The binder covers a broad surface of the chromophore lyase CpcS/CpeS from an unclassified Leptolyngbya. Its first strand pairs with target strands, the following loop lies among hydrophobic side chains, and its helices rest against neighboring helices and loops.

Target sequence: MKQISGKRAKTDADYQEMARIEWYASLYLDKSRVCVPSLVLESALVAGARKLKLGQQTQAGMFVPSNMLLEFDGSDLTPDQLWERDQNRLTVAVRIQRNRVMRTRFTCEEWAGNFEVEYDDSTINRQQIIDLVDSSGAVVGLCDWRPRFGRFQAEAIA

Starting binder sequence: MERVEFRLKGKEMFDPIAALLNALVAIKEIGKPDRAERIVEEFMSQPLFPAVLELYKEENSPSKRAVKILERYLKRREKEKKQ

All structures and effects here are computed, from comparisons of modelled interfaces, and none is measured. Each variant is made from the parent, the best design up to that point.

## Variant 1: M13A

The binder's M13 sits in the loop after the first strand, nestled among target V36, L70, C108, W111, L142 and C143. Cutting it back to alanine is predicted to be severely damaging. A13 touches only target F149, and the backbone hydrogen bonds to target T107 and C108 disappear. The long, flexible methionine probably fills a pocket and anchors the loop.

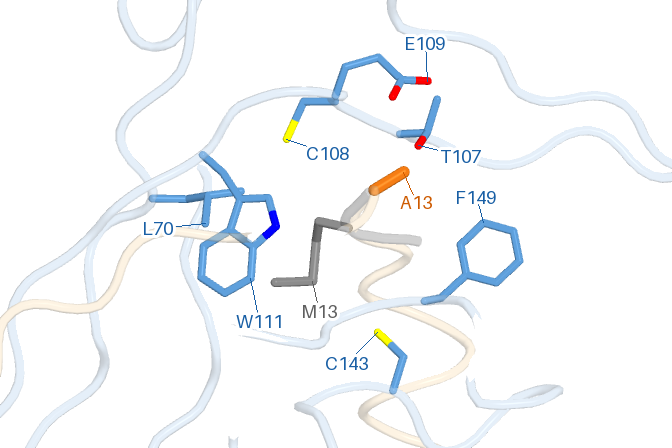
M13A among target L70, C108, W111, C143 and F149, with the old side chain in gray, the new one in orange and target residues in blue. Here and below, any dashes link polar atoms that lie close in one sampled model; some don't hold up in repeat predictions, and the text doesn't count them.

## Variant 2: V4E/L8F/E12P

On the binder's strand, V4 lies against target Y119, and L8 against M68, W111, F115, F152 and A154. Binder E12, in the loop, forms a salt bridge with target R148. The variant is predicted to bind much more weakly. E4 pairs with target R126 and F8 additionally reaches L41 and V133, while P12 loses the salt bridge and a backbone hydrogen bond to E109. Crowding by phenylalanine, a charge near hydrophobic surface, or proline's missing amide hydrogen could each be responsible.

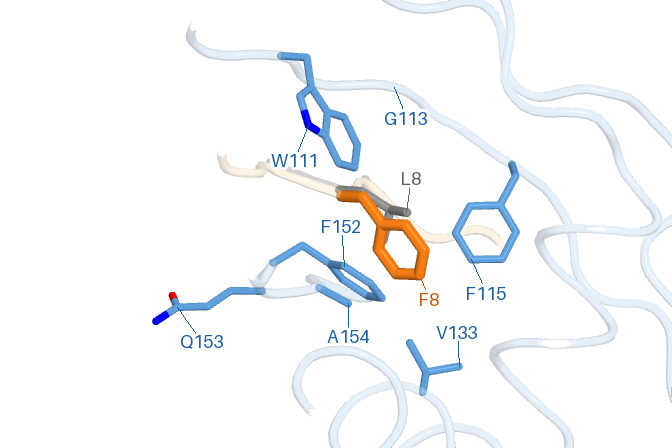
L8F with target W111, F115, V133, F152 and A154.

## Variant 3: I17A

Early in the binder's first helix, I17 covers target S26, L27 and Y28. Alanine here is predicted to be deleterious. It stays against S26 and makes a backbone hydrogen bond there, but no longer reaches L27 or Y28, suggesting that this patch needs a larger hydrophobic side chain.

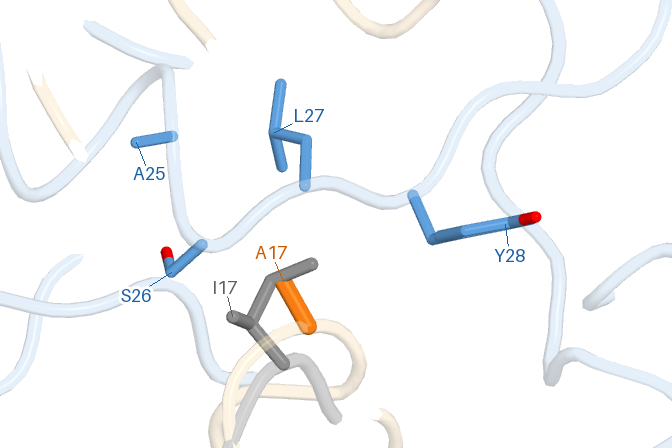
I17A beside target S26, L27 and Y28.

## Variant 4: R3K/Q46N/N60D

Binder R3, on the strand, forms salt bridges with target E116 and E118. In the binder's loops, Q46 touches target Y28 and L29, and N60 lies along R95, I96 and Q97. Together the substitutions are predicted to be tolerated, though the parent stays. K3 touches both glutamates without the salt bridges, N46 has no lasting contact, and D60 keeps only R95. The lost interactions seem to matter little in this combination.

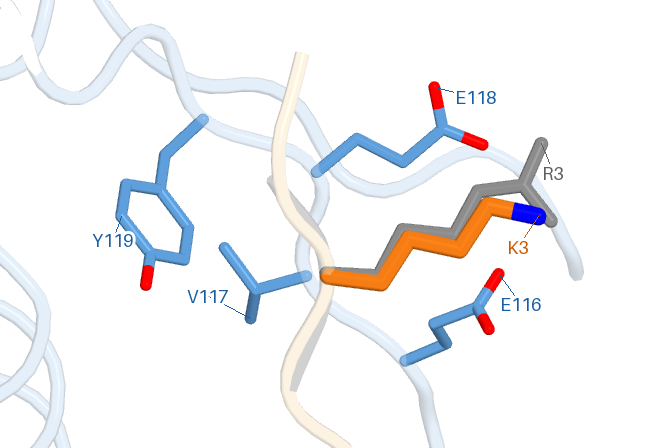
R3K next to target E116 and E118.

## Variant 5: A51N

A51, in the binder's third helix, only grazes target I21 and A25. The change is predicted to be neutral and is not kept. N51 rests against I21 without making a hydrogen bond to the target, so this peripheral site apparently accepts a small polar residue but gains nothing from it.

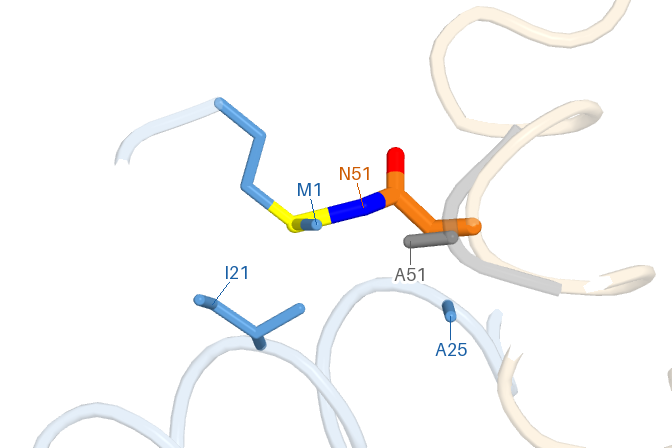
A51N near target I21 and A25.

## Variant 6: A18G/I27L/S61V

In the binder's first helix, A18 touches target D144 and I27 touches L39, while loop residue S61 has no consistent partner. Weaker binding is predicted. L27 still meets target L39, and G18 and V61 merely brush D144. Glycine may loosen the helix, but the variant does not separate its effect from the others.

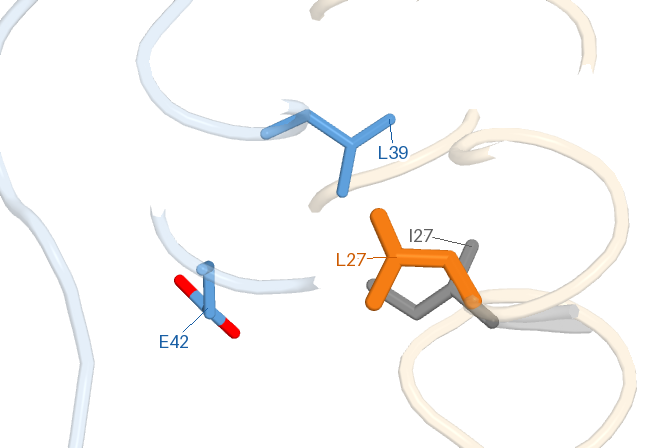
I27L with target L39 and E42.

## Variant 7: L48Y

L48, in the loop before the binder's third helix, leans on target Y24 and A25. Tyrosine is predicted to be advantageous, and this variant becomes the parent. Y48 contacts only Y24, so the gain does not come from additional partners. An aromatic ring may simply suit the target's tyrosine, although the contacts do not establish that.

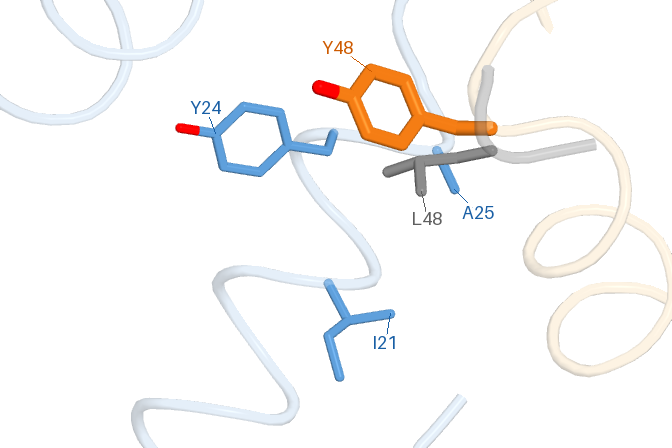
L48Y beside target I21, Y24 and A25.

## Variant 8: Y56R

The binder's Y56, in the third helix, lies against target R105 and hydrogen bonds to it. The arginine variant is predicted to bind more tightly and is carried forward. R56 remains against R105, placing like charges together, so its own contacts do not explain the gain. Elsewhere, binder P16 now meets target F106 and binder I17 forms a backbone hydrogen bond with S26, hinting at a small shift in how the first helix sits.

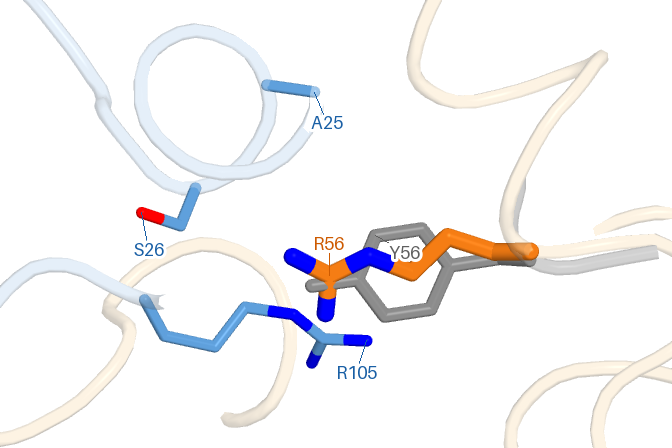
Y56R with target A25, S26 and R105.

## Variant 9: R7F/E12D/Y48I

On the binder's strand, R7 forms a salt bridge with target E71 and a hydrogen bond with N114. Binder E12 pairs with target R148, and Y48 touches Y24. The net effect is predicted to be neutral, leaving the parent in place. F7 trades those polar contacts for packing against target A112, D12 loses its salt bridge, and I48 covers Y24 and A25. The backbone hydrogen bonds at positions 7 and 12 survive and may matter more than the charges, though opposing effects could also cancel.

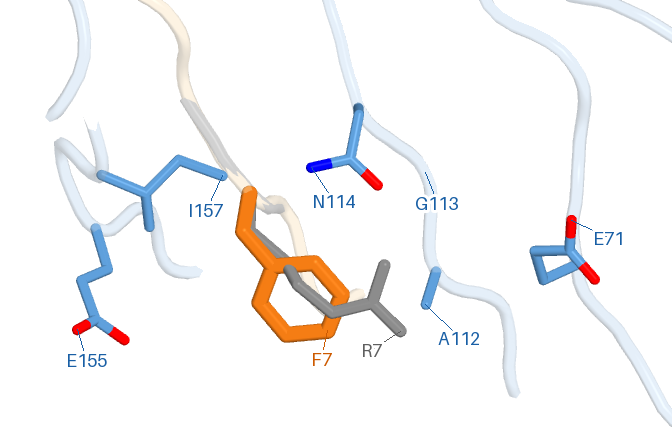
R7F among target E71, A112, N114 and I157.

## Variant 10: A23Q

A23, in the binder's first helix, faces target L39 and V40. Glutamine is predicted to be damaging. It keeps both contacts and adds a hydrogen bond to target S43, yet binder I17 loses target L27 and binder K11 loses a backbone bond to G150. The larger polar side chain probably disturbs a close hydrophobic fit.

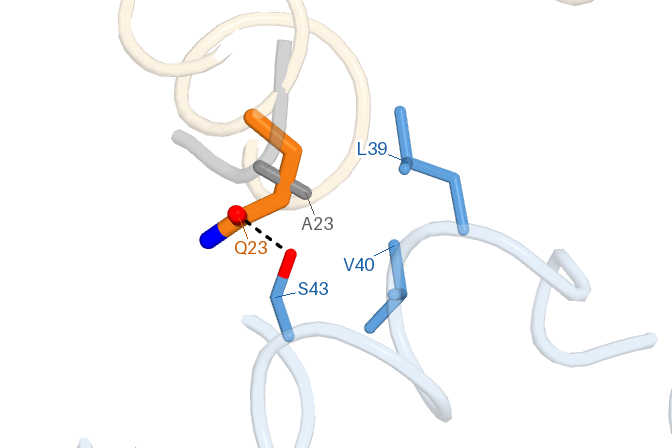
A23Q facing target L39, V40 and S43.

## Variant 11: I27V/Q46D/L55M

Binder I27 touches target L39, Q46 lies on Y28 and L29, and L55, in the third helix, meets I21 and E22. This combination is predicted to bind more weakly. V27 and M55 keep the same partners, while D46 only skims target L27. Variant 4 gives up the same Q46 contacts without a net penalty, so their loss is not an obvious explanation. The new charge or subtler packing changes may contribute.

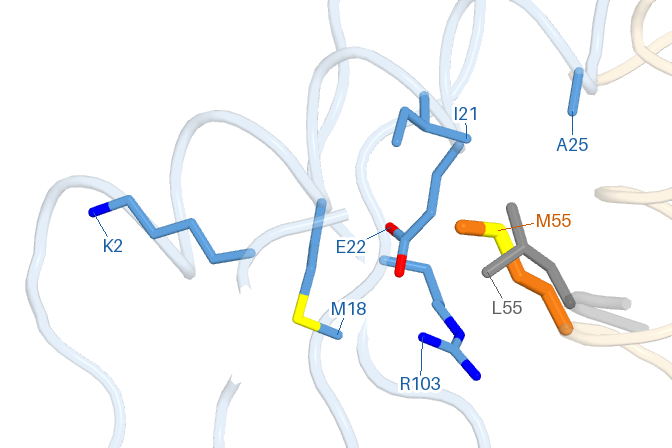
L55M near target M18, I21, E22 and A25.

## Variant 12: E2D/R56E/P62M

At the start of the binder's strand, E2 contacts target Y119 and D121. Binder R56 lies against target R105, and P62, in the fourth helix, has no regular contact. The set is predicted to be strongly deleterious. D2 keeps its backbone bond to Y119 but sits near the like-charged D121, and neither E56 nor M62 holds on to the target. The charge reversal thus produces no salt bridge with R105, though the damage cannot be assigned to it alone.

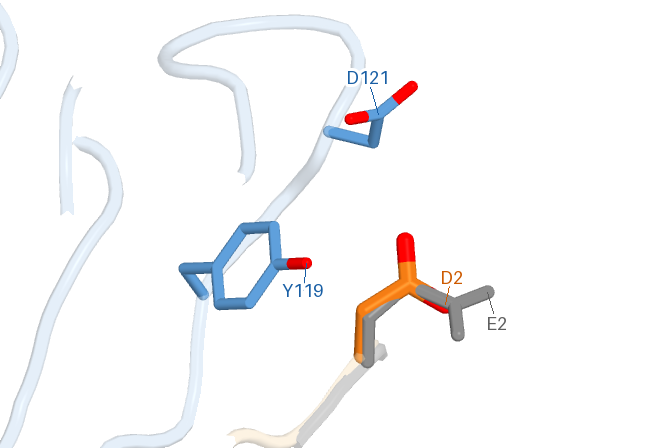
E2D beside target Y119 and D121.

## Variant 13: V4I/F14V/L20M

In the parent, binder V4 touches target Y119 and I129, loop residue F14 touches L90, V92, R105 and F149, and L20 in the first helix touches Y28, P37, L39 and V40. The substitutions are predicted to be beneficial, giving a new parent. I4 extends to target R126, V14 keeps only L90 and F149, and M20 retains the leucine's partners. Binder K11 also gains a hydrogen bond to target W111. Modest repacking with hydrophobic residues may improve the fit, but no single substitution can take the credit.

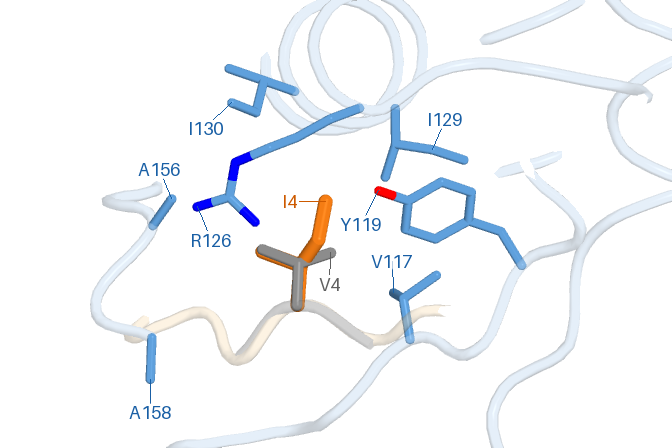
V4I with target V117, Y119, R126 and I129.

## Variant 14: I4Y/D15V/R56K

Binder I4 sits against target Y119, R126 and I129, and loop residue D15 forms a salt bridge with R105. Binder R56 touches R105 and, in this parent, hydrogen bonds to the backbone of target A25. Far weaker binding is predicted. Y4 leaves Y119 and I129 for target I130, A156 and A158, V15 loses the salt bridge, and K56 makes no persistent contact. Either the bulkier ring or the lost interactions around R105 could account for the drop.

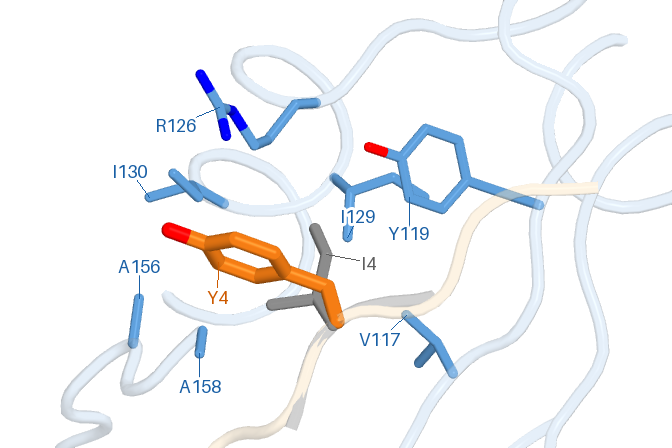
I4Y among target Y119, R126, I129, I130, A156 and A158.

## Variant 15: E42I

From the second helix, the binder's E42 hydrogen bonds to target Y28 and N67, close to the like-charged D30. Isoleucine is predicted to be highly damaging. It still touches Y28 but cannot make either hydrogen bond, which suggests those bonds outweigh any repulsion from D30.

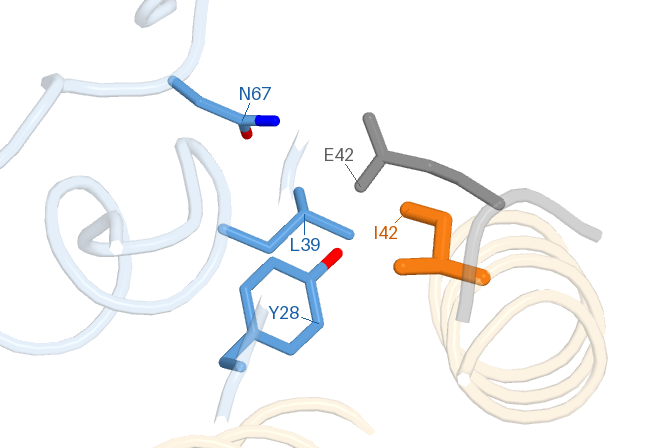
E42I near target Y28, L39 and N67.

## Variant 16: P16Y

P16 begins the binder's first helix and rests on target F106. The tyrosine variant is predicted to bind much more weakly. Y16 contacts target Y28, C35, P37 and C143 instead, while binder K11 and I17 lose hydrogen bonds to the target. The large ring probably displaces the neighboring backbone, and proline's rigidity at the helix start may also be missed.

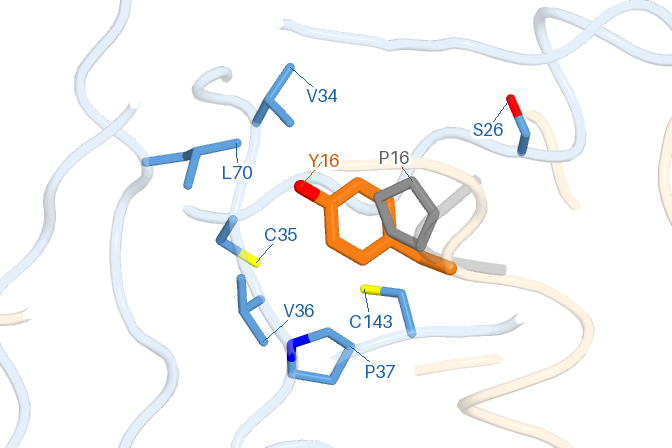
P16Y among target C35, P37 and C143.

## The resulting design

The best design is variant 13, which carries V4I/F14V/L20M/L48Y/Y56R. It has a confidently modelled interface and is predicted to bind much more tightly than the starting binder.

Final binder sequence: MERIEFRLKGKEMVDPIAAMLNALVAIKEIGKPDRAERIVEEFMSQPYFPAVLELRKEENSPSKRAVKILERYLKRREKEKKQ

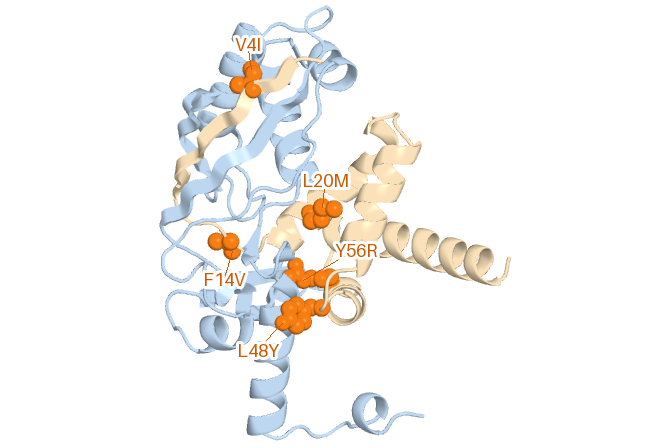
The final complex, with the target in pale blue, the binder in pale orange and the side chains that differ from the start as orange spheres.

The predictions favor a binder strand that keeps its backbone pairing with the target, with hydrophobic I4, F6 and L8 facing the surface around target F115 and I129. Single substitutions give the clearest guidance: a long hydrophobic residue at binder position 13 for the pocket by target W111, proline at 16, a sizeable hydrophobic residue at 17, a small one at 23, and glutamate at 42 to hydrogen bond with target Y28 and N67.

Tyrosine at binder position 48 and arginine at 56 are each favored, for less certain reasons, while I4, V14 and M20 are supported only as a group. Positions 3, 7, 51 and 60 appear more forgiving, though mostly in combined variants.

The predictions argue against shrinking the hydrophobic anchors, adding bulk at positions 16 or 23, and replacing the hydrogen-bonding glutamate at 42 with a nonpolar residue. Extra contacts alone are a poor guide on this target, since several variants gain them and are still predicted to bind more weakly.